A phenylalanine in a loop of immunity protein 50, from a polymorphic toxin system of Actinomycetes, offers its aromatic ring to a binding partner. The starting design, a 66-residue minibinder, lays its second helix across this part of the target, with its third helix alongside.

Target sequence: MNEVRLQEAGGYFVGDLLRLTSETFEVQLVHVGVSRVSVEWPWLEVDSASNNSWDGTMGFSRKSQSYDWCNTPWRLEPDPEELEKGDSCFVGIPPTDVRIVEIIEYDPPADFGFLPRPELVLAVRPVEFWGDVEAGFGINLNSGEPIEIELIERRTRA

Starting design: SKKDEFISELKKQVAKIPNKYMALDYIDIQLNKFHIQQAEIVDEKIAKEIEKEIAEIKRAVYKRNQ

Backbone model:
Amino acid sequence: MNEVRLQEAGGYFVGDLLRLTSETFEVQLVHVGVSRVSVEWPWLEVDSASNNSWDGTMGFSRKSQSYDWCNTPWRLEPDPEELEKGDSCFVGIPPTDVRIVEIIEYDPPADFGFLPRPELVLAVRPVEFWGDVEAGFGINLNSGEPIEIELIERRTRA
Amino acid sequence: SKKDEFISELKKQVAKIPNKYMALDYIDIQLNKFHIQQAEIVDEKIAKEIEKEIAEIKRAVYKRNQ
């Protein structure tokens, strides 16, 4: 796996402040467990699932209070803790301010078990959890996920 | 146990992913797959044990090379 860290790519720079949002989408609730719920992920872009271990679902913790970090901007509505089998379920990104901490290029595209395989990723941290908080996630710029990205503040050259 | 095997294999694969944010994403995908594919009805004690072990793995990933 070839990983290259860049200072800029795709119109973004390391250090940029972004605001992430999305529309709200209804999603199919496919599993309700004791500690997790799973939904069918609408933005699966795979034509050849036979070579991919990902089943096209995304999971959310029902007991997230045991975690002190945020690893995805996506939120379910209603809260995963309140979801039961047969409930209507929605997904979206509430306005979330994040700072780019790394820009990563993968050539060939990375095989992390989900698709499309990442080629260009913005590694970001939520501003609310800046510092010692164990928070952060990747935005796969070549995915079909409808993440709206607004540049709030261009990095400052020290 | 199947839980122990999952955790052991997860740690092994996570060690192969140098970027910590991509490793965190991988952990979530594998955890979700484990809960669905095993079709186990996990009692609350086992579910809490898994959540604790996952939290520890995520903490270790986040602190790599800090």
């Amino acid at each position: 796996m070839n990983e290259v860290r860049l200072q800029e790519a795709g119109g973004y720079f390391v250090g940029d402040l972004l605001r992430l949002t999305s529309e709200t989408f209804e999603v199919q609730l496919v599993h309700v467990g004791v500690s997790r719920v799973s939904v069918e992920w609408p933005w699966l872009e795979v034509d050849s699932a036979s070579n991919n271990s990902w089943d096209g679902t995304m999971g959310f913790s029902r007991k997230s209070q045991s975690y002190d970090w945020c690893n995805t901007p996506w939120r379910l509505e209603p809260d995963p803790e309140e979801l039961e089998k047969g409930d209507s379920c929605f997904v979206g990104i509430p306005p979330t301010d994040v700072r780019i901490v790394e820009i990563i290029e993968y050539d060939p595209p990375a095989d992390f078990g989900f698709l499309p395989r990442p080629e260009l990723v913005l590694a970001v941290r939520p501003v609310e959890f800046w510092g010692d908080v164990e928070a952060g996630f990747g935005i796969n710029l070549n995915s079909g996920e409808p993440i709206e990205i607004e540049l709030i503040e261009r990095r400052t050259r020290a | 146990s199947k839980k122990d095997e999952f955790i052991s294999e997860l740690k092994k694969q996570v060690a192969k992913i140098p970027n910590k944010y991509m490793a965190l994403d991988y952990i979530d995908i594998q955890l979700n797959k484990f809960h669905i594919q095993q079709a186990e009805i996990v009692d609350e004690k086992i579910a809490k044990e898994i959540e604790k072990e996952i939290a520890e793995i995520k903490r270790a990933v986040y602190k790599r090379n800090q």

Every structure and effect described here is a prediction, and none rests on a binding measurement. Each candidate is made from the best design so far and compared with it, and its substitutions are kept only if it is predicted to bind better.

## Candidate 1: E51K

Binder Glu51, in the third helix, only grazes target Ser35 and Arg36. Relative to the starting design, E51K is predicted to make a poorer binder. No reliable pose emerges, though a positive charge near Arg36 is a plausible cause.

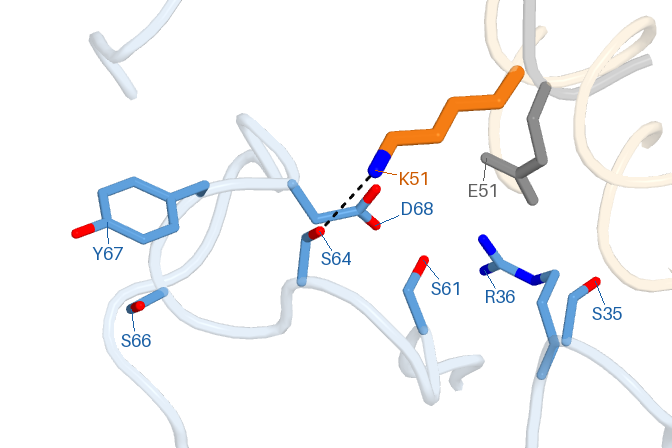
E51K near target Ser35, Arg36 and Tyr67, with the old side chain gray, the new one orange and target residues blue. Only one of the repeated predictions is pictured each time, with dashes for its possible hydrogen bonds; the text goes by what most predictions agree on, which may be fewer bonds.

## Candidate 2: I36V

In the second helix, binder Ile36 rests against target His31, Ser38 and Thr57. The binder carrying I36V shows essentially no change in computed affinity. Valine, one carbon shorter, reaches only His31, so the other contacts appear dispensable.

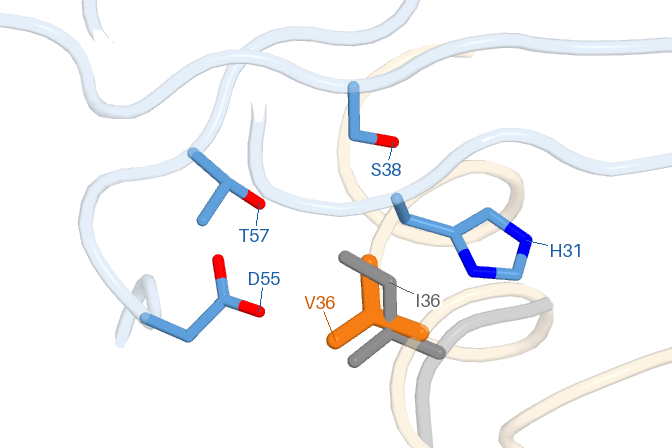
I36V beside target His31, Ser38 and Thr57.

## Candidate 3: K58H

Binder Lys58, in the third helix, hydrogen-bonds to target Asn71. K58H leaves predicted binding about the same. Histidine lies against target Tyr67 and Cys70, and binder Asp28 gains a salt bridge to target Arg36, while some packing disappears elsewhere. The gains and losses may cancel.

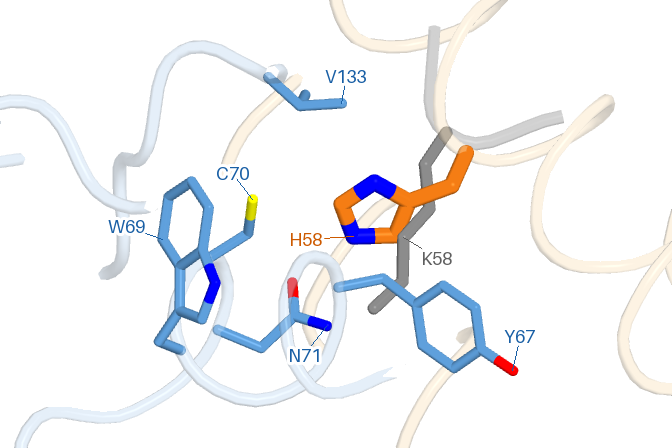
K58H among target Tyr67, Cys70 and Asn71.

## Candidate 4: Y62L

Late in the third helix, binder Tyr62 covers target Val133, Glu134 and Ala135 and hydrogen-bonds to Arg125 and the Val133 backbone. Y62L renders the modelled binder neither more nor less potent. Leucine keeps only the contact with Glu134, suggesting that the tyrosine's hydrogen bonds contribute little.

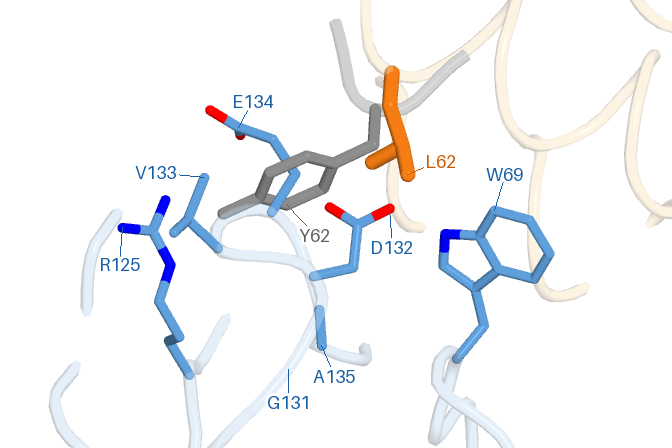
Y62L near target Arg125, Val133 and Glu134.

## Candidate 5: Y21A, N32Q and Y62S

In the second helix, binder Tyr21 sits against target Val101, Ala123, Arg125, Gly136 and Phe137, while binder Asn32 hydrogen-bonds to target Ser38 and Thr57. Binder Tyr62 covers the target's Val133 patch. With Y21A, N32Q and Y62S, the binder is expected to bind far less avidly. No dependable pose is found. Removing two aromatic rings and lengthening a hydrogen-bonding side chain could each do harm, and their effects cannot be separated.

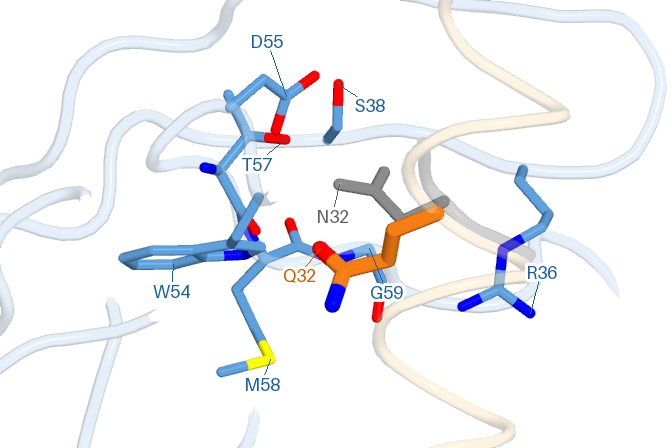
N32Q beside target Ser38, Thr57 and Gly59.

## Candidate 6: Y21H

Here binder Tyr21 alone is replaced, on its largely nonpolar patch around target Ala123. The predicted outcome of Y21H for engagement of the target is a loss. Histidine retains Ala123 and Gly136 but gives up Val101, Arg125 and Phe137. The smaller, more polar ring probably covers this surface less well.

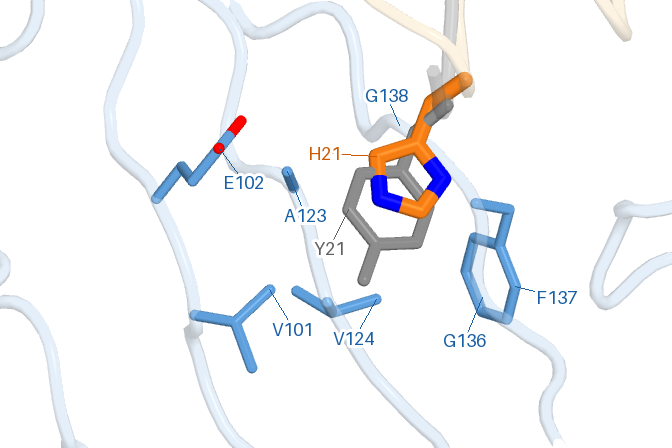
Y21H near target Val101, Ala123, Gly136 and Phe137.

## Candidate 7: A47H

Binder Ala47, in the third helix, touches target Val34. Relative to the best design so far, A47H makes a poorer binder in the prediction. Histidine merely brushes Val34 and Ser35, and distant contacts with target Tyr106 and Phe112 lapse. A bulky ring here may nudge the whole binder out of position.

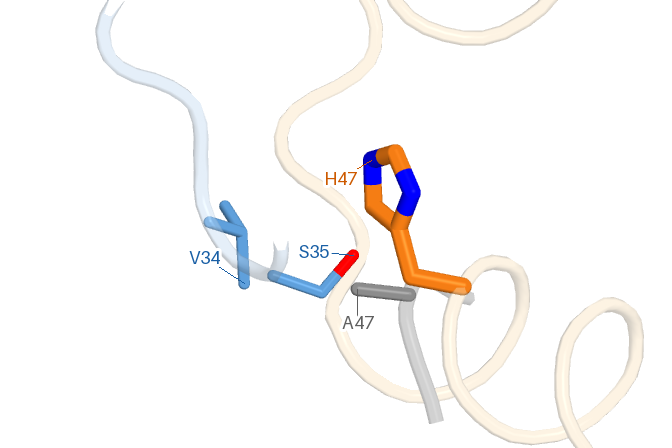
A47H beside target Val34 and Ser35.

## Candidate 8: Y26E, L31Q and A47M

Binder Tyr26 and Leu31, in the second helix, lean on target Phe112 and Arg36 respectively, and binder Ala47 meets target Val34. The binder carrying Y26E, L31Q and A47M shows a large loss of predicted affinity. Its placement is uncertain. Two packing residues turn polar and a small one grows, but no single substitution can be blamed.

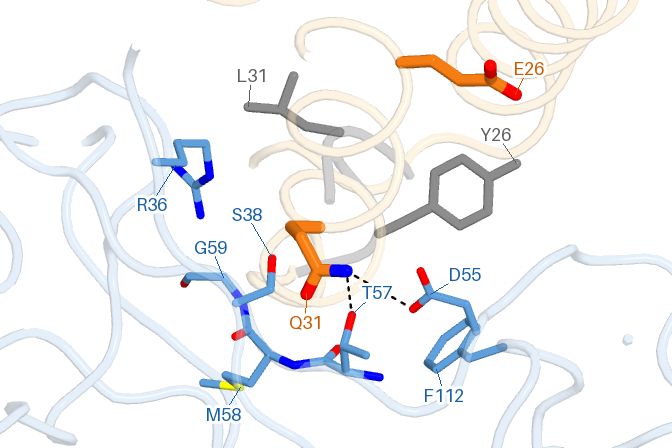
L31Q and Y26E with target Arg36, Thr57 and Phe112.

## Candidate 9: K33E

Binder Lys33, in the second helix, makes only glancing contact with target Ser53. K33E leaves computed binding roughly unchanged. Glutamate comes close to the like-charged target Asp55, but any repulsion seems mild, perhaps because water screens it.

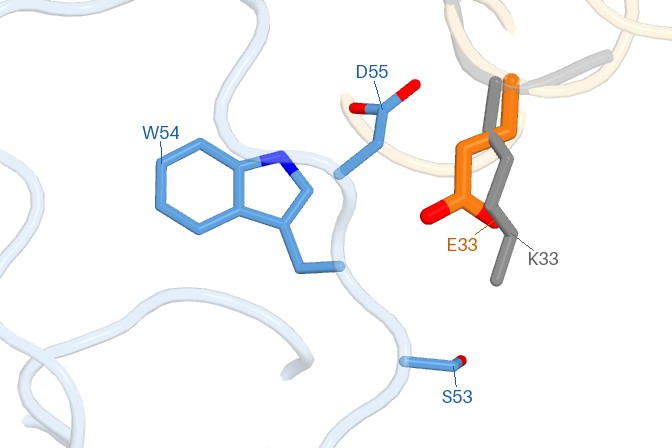
K33E near target Ser53, Trp54 and Asp55.

## Candidate 10: P18I

Binder Pro18, in the loop before the second helix, scarcely reaches target Glu3. P18I renders the binder much less potent in the model. No trustworthy pose results, and so slight a contact cannot explain the loss. Proline's constrained backbone may instead shape the loop that positions the helix.

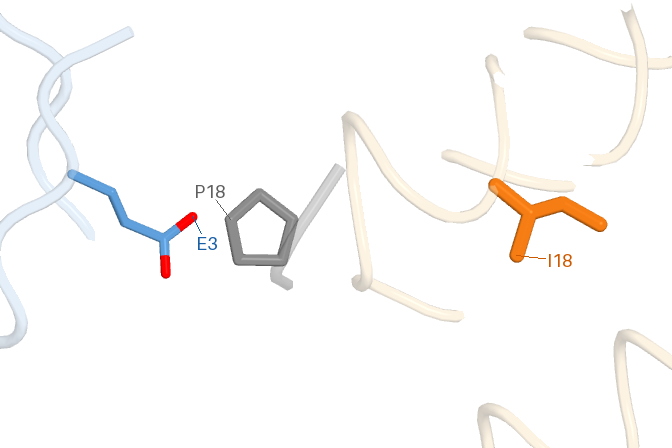
P18I near target Glu3, with the variant laid onto the earlier design's pose.

## Candidate 11: R59L

Binder Arg59, in the third helix, forms a salt bridge with target Glu134. With R59L, the modelled binder may well bind just as before. Leucine makes no steady contact with the target, so the bridge seems worth little, as is common for charge pairs exposed to water.

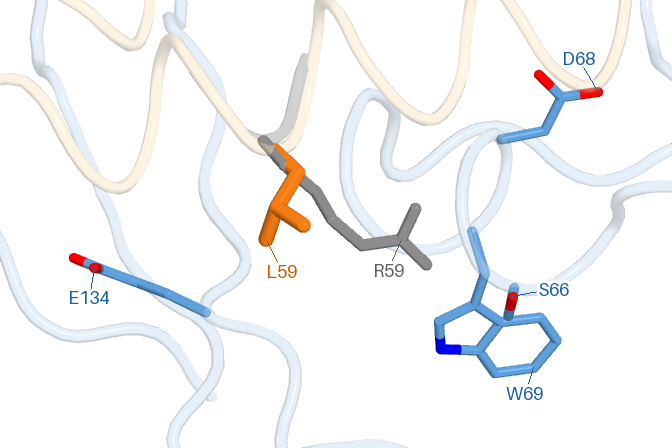
R59L near target Trp69 and Glu134.

## Candidate 12: Y62W

This substitution replaces binder Tyr62, with its packing on target Val133 to Ala135 and its hydrogen bonds to Arg125 and Val133. The predicted outcome of Y62W is a large improvement, and this candidate becomes the best design so far.

Tryptophan lies on Val133 and Glu134 without those hydrogen bonds. Since leucine only matches tyrosine, the broader ring may supply nonpolar coverage that neither offers. The contacts alone do not explain the size of the gain, as several are lost elsewhere, including that of binder Tyr26 with target Phe112.

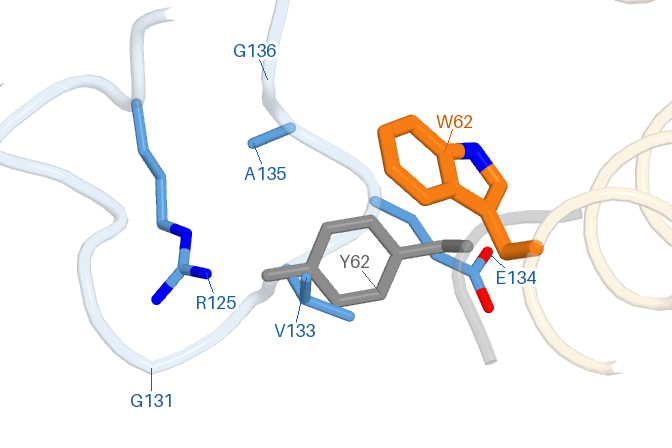
Y62W against target Val133, Glu134 and Gly136.

## Candidate 13: K33R

In the design carrying Trp62, binder Lys33 hydrogen-bonds to the side chain and backbone of target Ser53 and lies against Asp55. Relative to that design, K33R is predicted to make a far poorer binder. Arginine keeps its charge but only skims Asn52, Ser53 and Asp55. Its wide guanidinium group may fit badly against this loop.

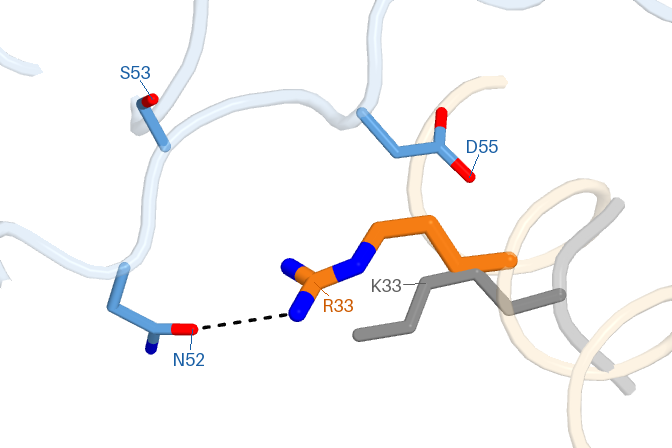
K33R near target Asn52, Ser53 and Asp55.

## Candidate 14: K33N

Binder Lys33 is again replaced at its contact with target Ser53 and Asp55. The binder carrying K33N shows no real change in predicted affinity. Asparagine also forfeits the hydrogen bonds, so their loss is unlikely to explain the arginine result. With glutamate tolerated earlier, shape seems to matter more here than charge.

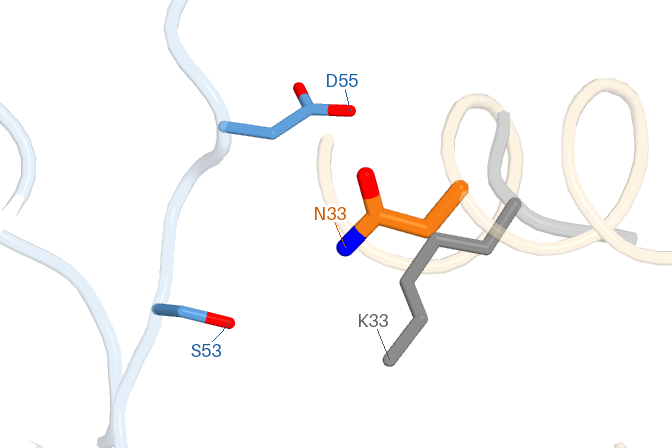
K33N near target Ser53 and Asp55.

## Candidate 15: I29F, L31I and N32I

Along the second helix, binder Ile29 sits on target Trp54 and Trp69, binder Leu31 touches target Arg36, and binder Asn32 hydrogen-bonds to target Ser38 and Thr57. Together, I29F, L31I and N32I greatly weaken predicted binding.

Phe29 keeps Trp54 but trades Trp69 for Gly113 and Phe114, and Ile31 stays on Arg36. Ile32 touches Gly59 and cannot replace the asparagine's hydrogen bonds, and binder Lys33 lets go of target Ser53. Added bulk and lost polar pairing may both contribute.

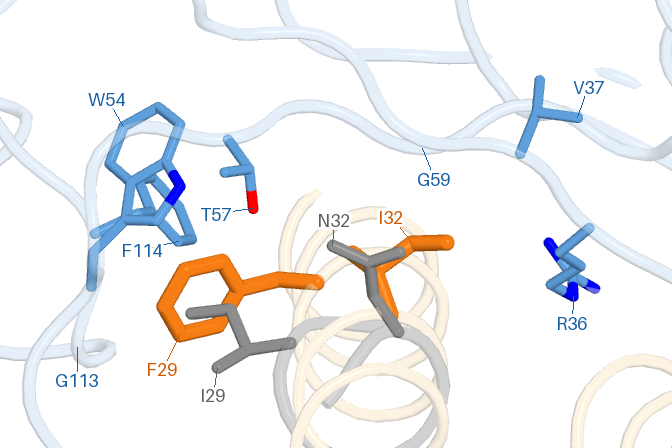
N32I and I29F among target Trp54, Thr57, Gly59 and Phe114.

## Candidate 16: M22P, D25N and E51D

Binder Met22 and Asp25, early in the second helix, both touch target Phe112, while binder Glu51 now has no steady partner. M22P, D25N and E51D render the binder more potent in the prediction, and all three are carried forward.

Pro22 nestles against target Met1, Tyr106 and Phe112. Asn25 touches Cys70 and Phe112 and hydrogen-bonds to Trp69 and the Phe112 backbone, while Asp51 meets Tyr67. Proline is often comfortable in a helix's first turn, and a neutral amide, which both donates and accepts hydrogen bonds, may suit these aromatic surroundings better than a carboxylate. The credit cannot be assigned to any one substitution.

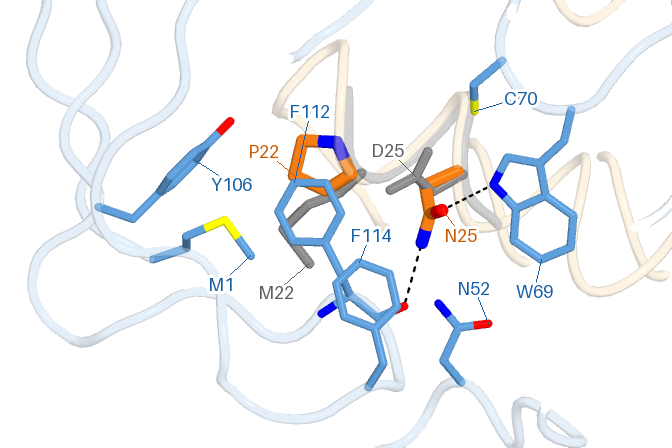
D25N and M22P among target Met1, Trp69, Tyr106 and Phe112.

## Candidate 17: D28P

Midway along the second helix, binder Asp28 rests on target Trp69 and Cys70 and hydrogen-bonds to the Cys70 backbone. With D28P, the binder is expected to bind far less avidly, and the substitution is dropped. No convincing pose remains. Proline cannot make the aspartate's hydrogen bond and, this deep in a helix, probably bends the main binding element.

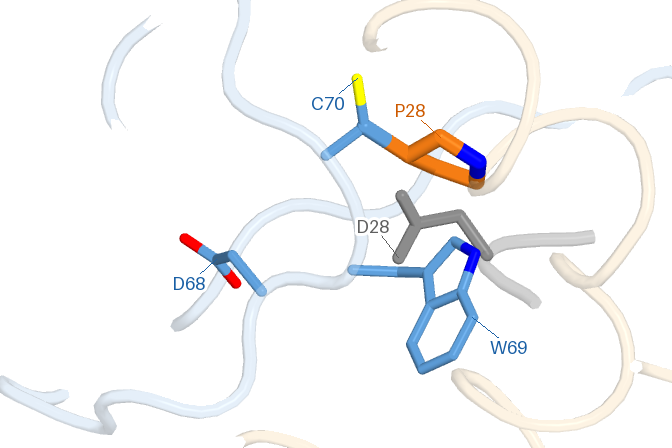
D28P beside target Asp68, Trp69 and Cys70.

## What the target asks of a binder

The best design overall is candidate 16, which carries M22P, D25N, E51D and Y62W. It has a confidently modelled interface and is predicted to bind far better than the starting design.

Final design: SKKDEFISELKKQVAKIPNKYPALNYIDIQLNKFHIQQAEIVDEKIAKEIDKEIAEIKRAVWKRNQ

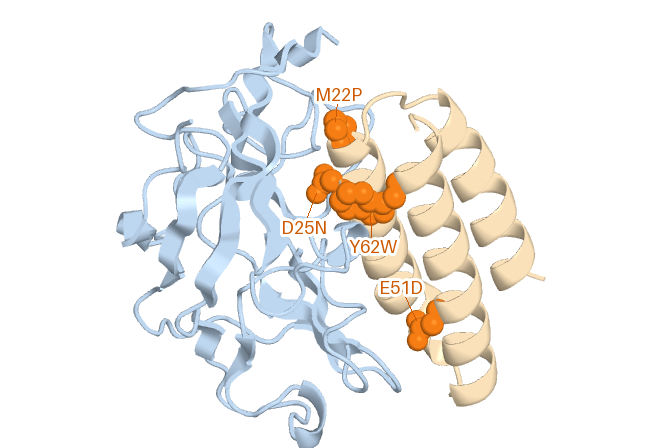
The final complex, with the target pale blue, the binder pale orange and the side chains that differ from the start as orange spheres.

The predictions favor a large aromatic side chain at each of two binder positions: tryptophan at 62, over target Val133 and Glu134, and tyrosine at 21, beside target Ala123. They also favor an unbroken second helix, with Pro22 and Asn25 at target Phe112, Asp28 at the Cys70 backbone and Ile29 between Trp54 and Trp69. Support for Pro22, Asn25 and Asp51 comes only as a group, and the case for keeping Ile29, Leu31 and Asn32 likewise rests on combined substitutions.

Binder positions 36, 58 and 59 tolerate the replacements tried, and position 33 accepts glutamate or asparagine. The predictions argue against arginine at 33, lysine at 51, a bulky residue at 47, a smaller ring at 21, isoleucine in place of the loop's Pro18, and proline in the middle of the second helix.